Researcher: A tryptophan on a helix marks our site on the Cysteine-rich VLP domain-containing protein from Oscillospiraceae, with a glycine-containing loop nearby. The binder is a nanobody, numbered sequentially rather than by an antibody scheme.

The target is: MEFTEYIKIKQRMVKYNLKMRACMEDCGECAFHTQNNGLKCHCSDVELIDPELAENIVRQWAKEHPAKTYAQDFLSKFPKAPKDNYGTPAACRKTIYGGSCIDNADCEDCWNEPMEEDPAHE

The starting nanobody is: DVQLVESGGGLVQPGGSLRLSCAASGRTSSDAQMGWFRQAPGKEREFIGAIFWENGIAYYALSEKGRFTISRDNSKNTLYLQMNSLRPEDTAVYYCAARNGVIFGEDKLKYWGQGTLVTVSS

Predicted structure:
Amino acid sequence: MEFTEYIKIKQRMVKYNLKMRACMEDCGECAFHTQNNGLKCHCSDVELIDPELAENIVRQWAKEHPAKTYAQDFLSKFPKAPKDNYGTPAACRKTIYGGSCIDNADCEDCWNEPMEEDPAHE
Amino acid sequence: DVQLVESGGGLVQPGGSLRLSCAASGRTSSDAQMGWFRQAPGKEREFIGAIFWENGIAYYALSEKGRFTISRDNSKNTLYLQMNSLRPEDTAVYYCAARNGVIFGEDKLKYWGQGTLVTVSS
């Protein structure tokens, strides 16, 4: 796993807030918490004591919590928005969120692209 | 629902070896973790180690001295604990536990076996 990918997933897992400089996730529900990491060490020590465990925790958490797609974000905010026959929003993803689709994907694939989450916005 | 049945406990001389098995039945996720705990008479239950089922990566409590090895056989849906260089202080009831998901805290584990007794006589 690339280091940047690791850090971005971990930031999402702990709901890290850059303005607060703090994890916003309940520590009792955090996989790195002393009671949850199996090592019974402080959460800040997991990576230095067992880096393979730390990577595996983050990888497994990401599988359980896939990144939100643009369609999921849009429909969570606008649940009654018009959809096509396949459940894809009728609006254009590029019109709503800007940017371009990966590899000039069709509308369904463009809407199903993962959103990049930025913890600084929280 | 997951059912766990430990086996392989018994009487062993100091310096001996023993392999415990934990047969799992019922539906498990590829994101499951399974692990071993033990409880000596009059002591709190203590974490030994666990394994991520998908990739077979094991991790161990910091107090573990490297005498124990956790492995699994995916085709038999079975977790193992290989115990070497056994000492009288290893006398305990050994428990298998499982959880679907990345968090493996003792208070969060949903599935426990009944335990198997290991006695190391001096």

How do they meet?

Modeller: All structures and binding effects here are computed, not measured. The binder's CDR2 lies along the helix, with Phe52 and Tyr59 against target Leu53. In CDR3, Val102 meets the tryptophan, target Trp61, while Ile103 reaches target Glu29, Ala31 and Asn36. Each mutant is compared with the baseline, the best design so far.

Researcher: Is the binder's Phe52→Ile mutant a gain or a loss for binding?

Modeller: A predicted loss, so the baseline stands. The phenylalanine rests on target Leu53, Asn56 and Gln60, whereas the mutant cannot be placed reliably. A shorter, branched side chain may cover this helix face less well than a flat ring.

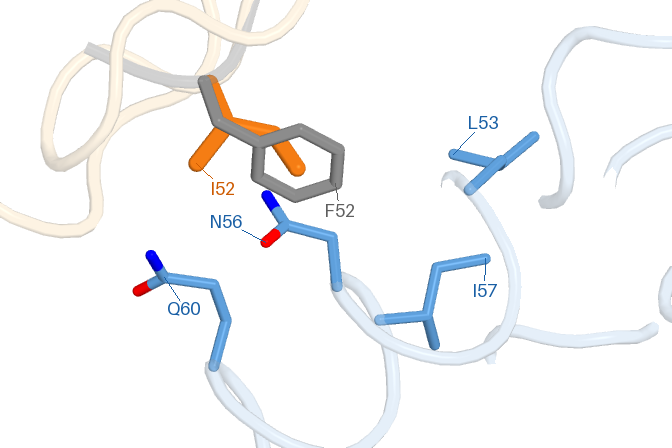
Phe52→Ile is overlaid on the baseline pose, with the old side chain gray, the new one orange, and target Leu53, Asn56, Ile57 and Gln60 blue. Only one of the repeated predictions is pictured each time, with dashes for its possible hydrogen bonds; the text follows the consensus of the predictions, so the two can differ.

Researcher: Would Asp107→Leu compromise the binder's hold?

Modeller: Unlikely; the modelled hold stays about the same. Neither side chain at this CDR3 position touches the target consistently. Elsewhere, binder Asp31 gains a hydrogen bond to target Gln60, without evident benefit. Asp107 stays.

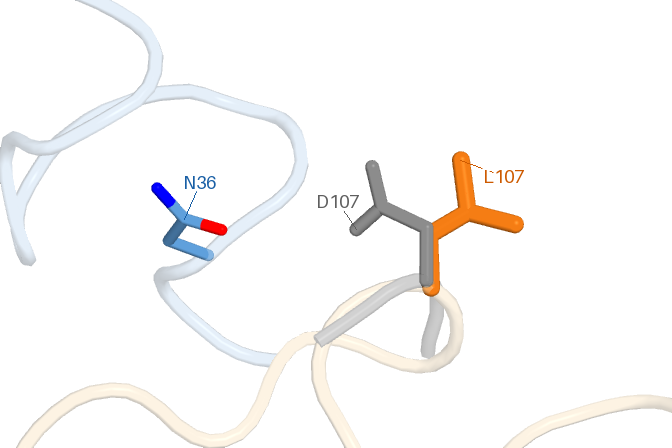
Asp107→Leu is shown with target Asn36.

Researcher: Is the Asp31→Thr mutant a weaker or stronger partner?

Modeller: Stronger, by prediction, and it becomes the baseline. The CDR1 aspartate sits near target Glu64, another negative charge. Neutral threonine makes no lasting contact, so the benefit plausibly comes from relieving repulsion. Binder Ala32 also settles against target Gln60 and binder Glu106 forms a salt bridge with target Lys40, while binder Leu62 leaves target Leu39.

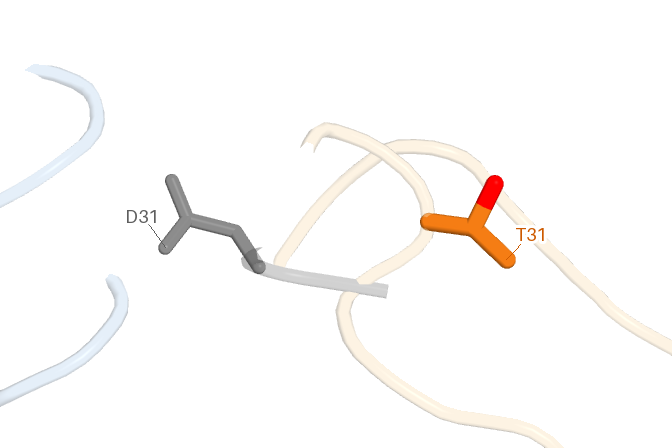
Asp31→Thr is shown with the old binder overlaid on the new pose and no target residue close enough to draw.

Researcher: Do you read the binder's Ile57→Gly as a gain or a loss?

Modeller: A predicted gain, and it is carried forward. This CDR2 isoleucine leans on target Glu52, while glycine only grazes target Asn56. Binder Leu62 regains target Leu39. Those contacts hardly explain the improvement, though glycine's small size and backbone freedom might let the loop sit more comfortably.

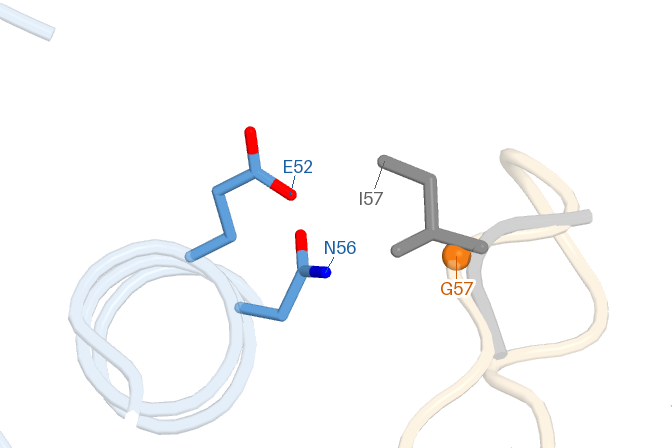
Binder Ile57→Gly is shown with target Glu52 and Asn56.

Researcher: Would Tyr59→Ile loosen the hold on the target?

Modeller: Yes, the predicted hold is far weaker, so Tyr59 stays. This CDR2 tyrosine lies against target Leu53, and with isoleucine no dependable bound arrangement emerges. Being hydrophobic is apparently not enough here; the ring's reach and shape may matter.

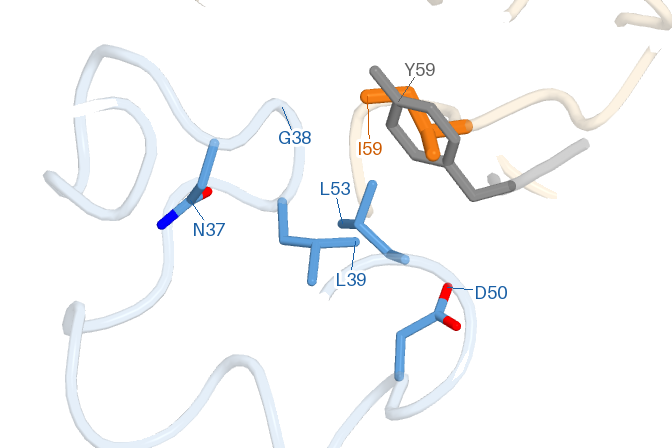
Tyr59→Ile is shown with target Asn37, Gly38, Leu39, Asp50 and Leu53.

Researcher: Do Ile103→Leu and Lys110→Asp together make a weaker or stronger partner?

Modeller: Stronger in the model, and both CDR3 mutations join the baseline. Leucine keeps isoleucine's contacts with target Glu29, Ala31 and Asn36, while position 110 has no stable contact before or after. Binder Tyr59 and Phe104 now press against target Gly38, and binder Lys108 moves its hydrogen bond from the backbone of target Gly28 to that of Gln35. Leucine's different branching may reseat the loop, but neither mutation can be credited alone.

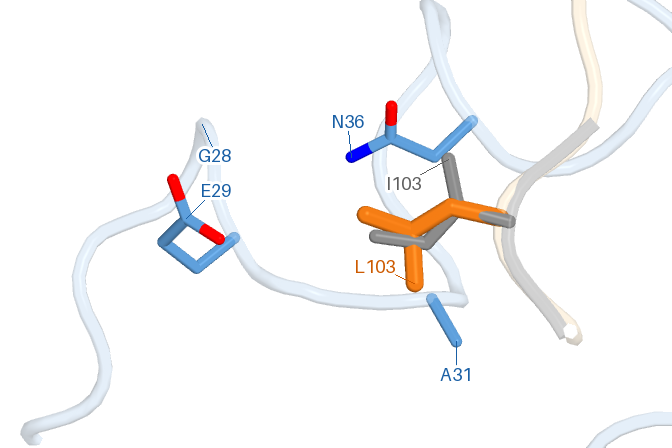
Ile103→Leu is shown with target Gly28, Glu29, Ala31 and Asn36.

Researcher: Is Val102→Ile a gain or a loss, in your view?

Modeller: A large predicted loss, so valine stays. It nestles among target Ala31, Ile57, Gln60, Trp61 and Glu64, and its backbone hydrogen-bonds to Glu64. Isoleucine keeps the other neighbours but loses Glu64 entirely. The packing against target Gly38 also goes, and binder Lys108 returns from target Gln35 to Gly28. The pocket seems too snug for an extra carbon.

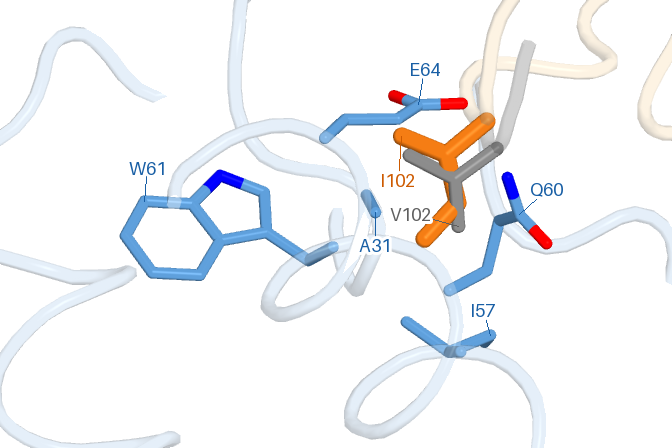
Val102→Ile is shown with target Ala31, Ile57, Gln60, Trp61 and Glu64.

Researcher: Would Gly101→Asn compromise the hold?

Modeller: Yes, severely, according to the prediction, and the baseline is unchanged. This CDR3 glycine merely brushes target Glu64, and the mutant has no trustworthy placement, so contacts say little. The loop may need glycine's compactness or unusual backbone angles to position Val102.

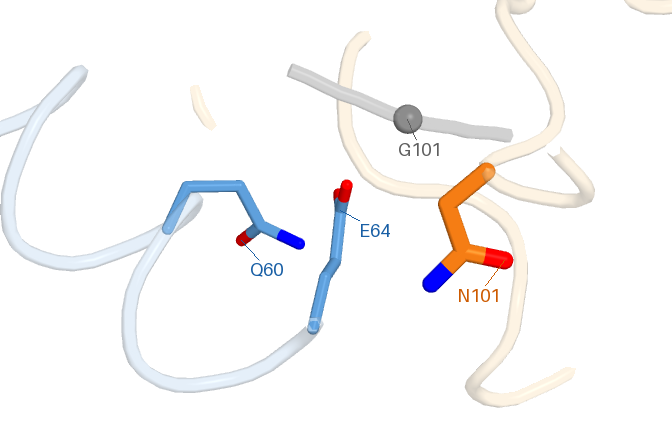
Gly101→Asn is overlaid on the baseline pose beside target Gln60 and Glu64.

Researcher: Is the Phe52→Tyr mutant a weaker or stronger partner?

Modeller: Apparently neither; predicted binding is about level, and phenylalanine stays. Tyrosine still covers target Leu53, Asn56 and Gln60, though it gives up the baseline's contact with target Ile57. The shared aromatic ring probably does the work, with the hydroxyl adding no clear advantage.

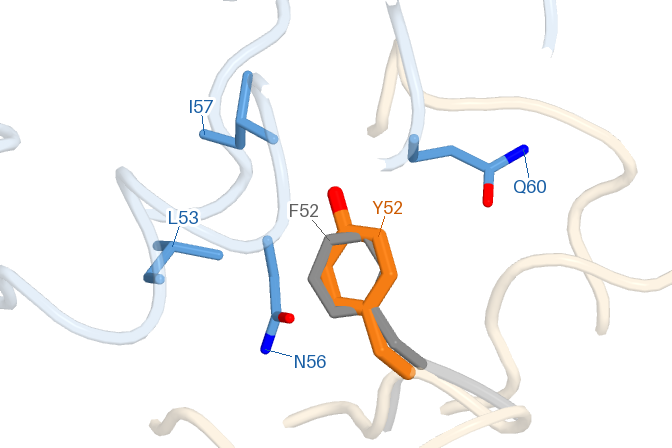
Phe52→Tyr is shown with target Leu53, Asn56, Ile57 and Gln60.

Researcher: Does Tyr59→Asn count as a gain or a loss?

Modeller: A large loss in computed binding, so it is dropped. Asparagine still touches target Leu53 but no longer reaches Gly38. Binder Phe104 also leaves that glycine, and binder Lys108 trades its hydrogen bonds with target Gln35 and Asn36 for the Gly28 backbone. Together with the isoleucine result, this suggests that a long aromatic side chain helps span the target's helix and loop.

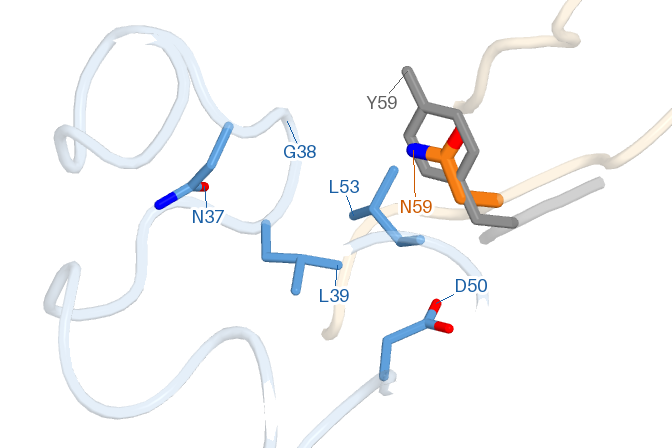
Tyr59→Asn is shown with target Asn37, Gly38, Leu39, Asp50 and Leu53.

Researcher: Would Phe52→Ile compromise the hold of the present baseline?

Modeller: Yes, the expected hold is far weaker, and Phe52 is retained. The ring here covers target Leu53, Asn56, Ile57 and Gln60, while the mutant again lacks a reliable placement. The mutations adopted in between do not appear to compensate for removing the ring.

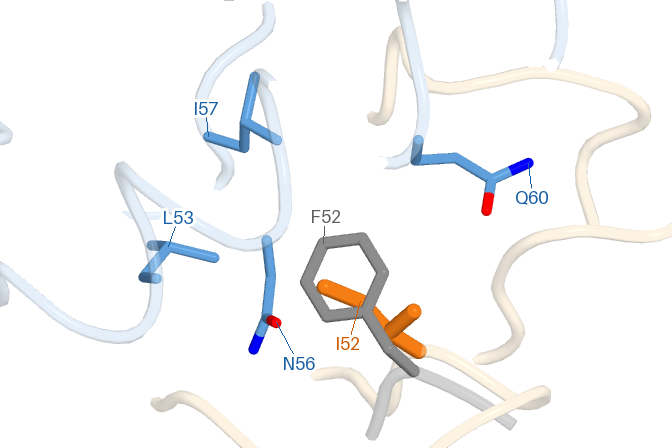
Phe52→Ile is shown with target Leu53, Asn56, Ile57 and Gln60.

Researcher: Does Ser30→Asp make a weaker or stronger partner?

Modeller: Neither, by prediction, so serine stays. Neither residue at this CDR1 position engages the target steadily. Although replacing the aspartate next door helps, a negative charge here seems tolerated, perhaps because it lies farther from target Glu64.

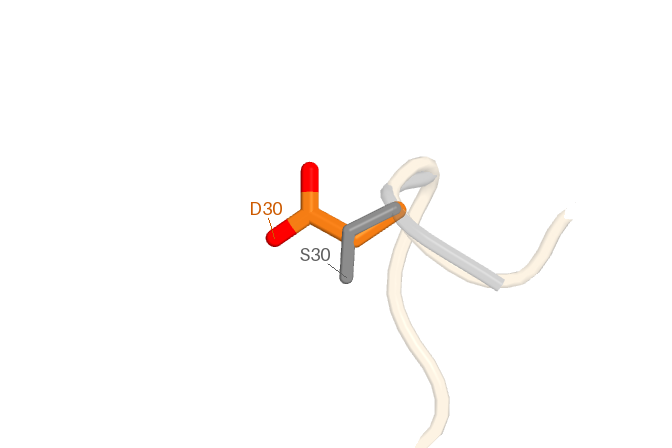
Ser30→Asp is shown with no target residue close enough to draw.

Researcher: Would you call Val102→Pro a gain or a loss?

Modeller: A large predicted loss, leaving the baseline as it is. Proline keeps target Ala31, Gln60 and Trp61 but loses Ile57 and Glu64, and it has no backbone NH to donate a hydrogen bond. Binder Gly101 bonds to target Glu64 instead. Binder Lys108 shifts from target Gln35 to Gly28 and forms a salt bridge with Glu29, while the packing on target Gly38 disappears. As with isoleucine, a poorer pocket fit seems to unsettle the wider interface.

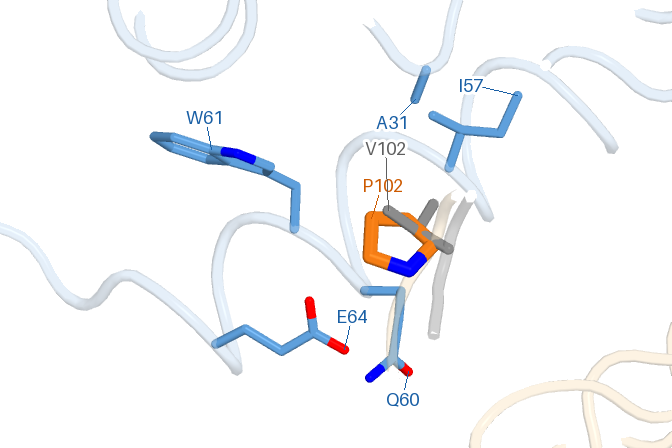
Val102→Pro is shown with target Ala31, Ile57, Gln60, Trp61 and Glu64.

Researcher: Would Leu103→Arg with Phe104→Gln loosen the hold?

Modeller: Yes, greatly, in the model, and neither is kept. Arginine retains target Ala31 but loses Glu29 and Asn36. Phe104 lies against target Gly38 and makes backbone-to-backbone hydrogen bonds with Asn36 and Gly38, whereas glutamine scarcely reaches Asn36. Binder Val102 also loses its packing against target Glu64, and binder Lys108 its bonds to target Gln35 and Asn36. Polar replacements probably unseat this hydrophobic stretch of CDR3, though their separate effects are unknown.

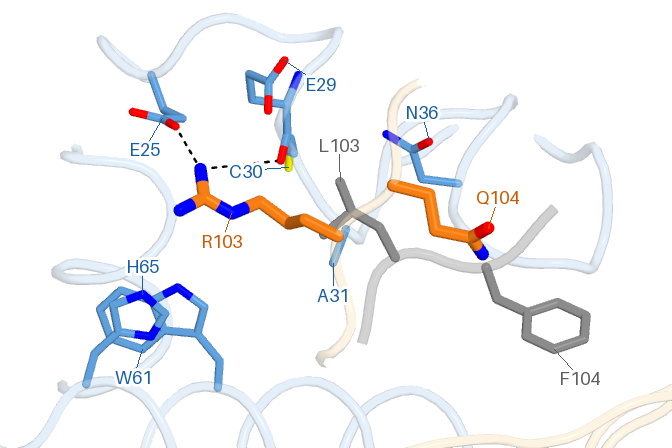
Leu103→Arg and Phe104→Gln are shown with target Glu25, Glu29, Cys30, Ala31, Asn36, Trp61 and His65.

Researcher: Is the mutant combining Phe52→Ile and Leu103→Lys a weaker or stronger partner?

Modeller: Far weaker, by prediction, so the baseline holds. Phe52 ordinarily covers the target helix and Leu103 meets target Glu29, Ala31 and Asn36, but this mutant's placement is too uncertain to assign contacts. Since Phe52→Ile is already very damaging alone, the lysine's share cannot be judged.

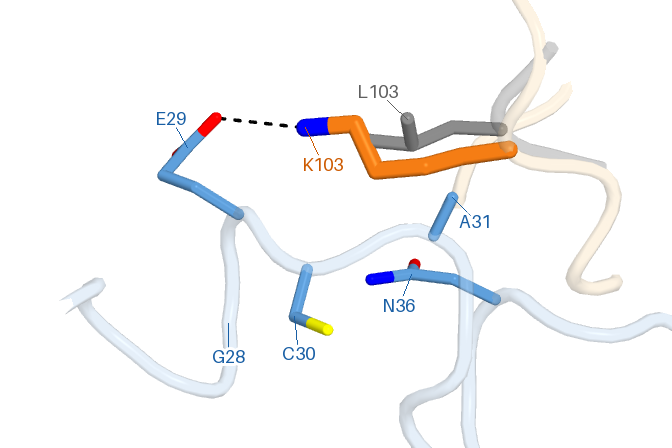
Leu103→Lys is shown with target Gly28, Glu29, Cys30, Ala31 and Asn36.

Researcher: Which design ranks best overall?

Modeller: The one carrying Asp31→Thr, Ile57→Gly, Ile103→Leu and Lys110→Asp. Its predicted binding is far better than the start's, with moderate confidence in the modelled interface.

Its sequence is: DVQLVESGGGLVQPGGSLRLSCAASGRTSSTAQMGWFRQAPGKEREFIGAIFWENGGAYYALSEKGRFTISRDNSKNTLYLQMNSLRPEDTAVYYCAARNGVLFGEDKLDYWGQGTLVTVSS

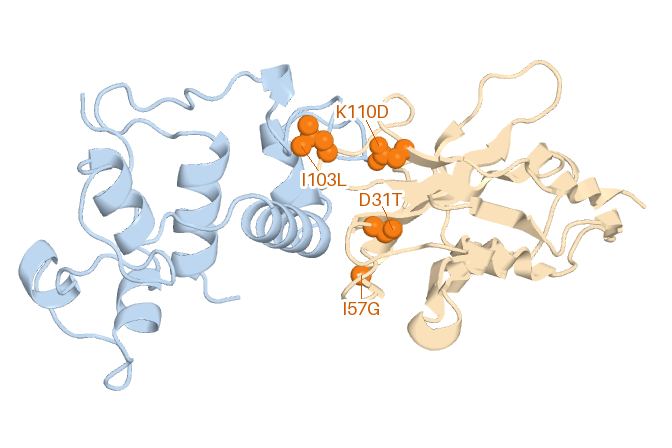
The whole complex is shown with the target pale blue, the binder pale orange, and side chains that differ from the start as orange spheres.

Researcher: What does this target want from a binder?

Modeller: The predictions favor aromatic rings in CDR2: phenylalanine or tyrosine at 52 against the helix, and tyrosine at 59 spanning target Leu53 and Gly38. Beside them, binder Glu54 pairs with target Lys63 and binder Asn55 hydrogen-bonds to target Asn56, though no mutant probes either.

In CDR3, they favor glycine at 101 and a compact valine at 102, fitted against target Trp61 with its backbone bonded to Glu64. Hydrophobic Leu103 and Phe104 follow along the target's loop, though their support comes only from paired mutations. Binder Lys108 bonds to that same loop at Gln35 and Asn36.

At the edges, they prefer neutral threonine at binder position 31 and glycine at 57, while the changes at 30 and 107 make little difference. They argue against a negative charge near target Glu64, removing either CDR2 ring, putting asparagine at 101 or isoleucine or proline at 102, and making 103 and 104 polar together.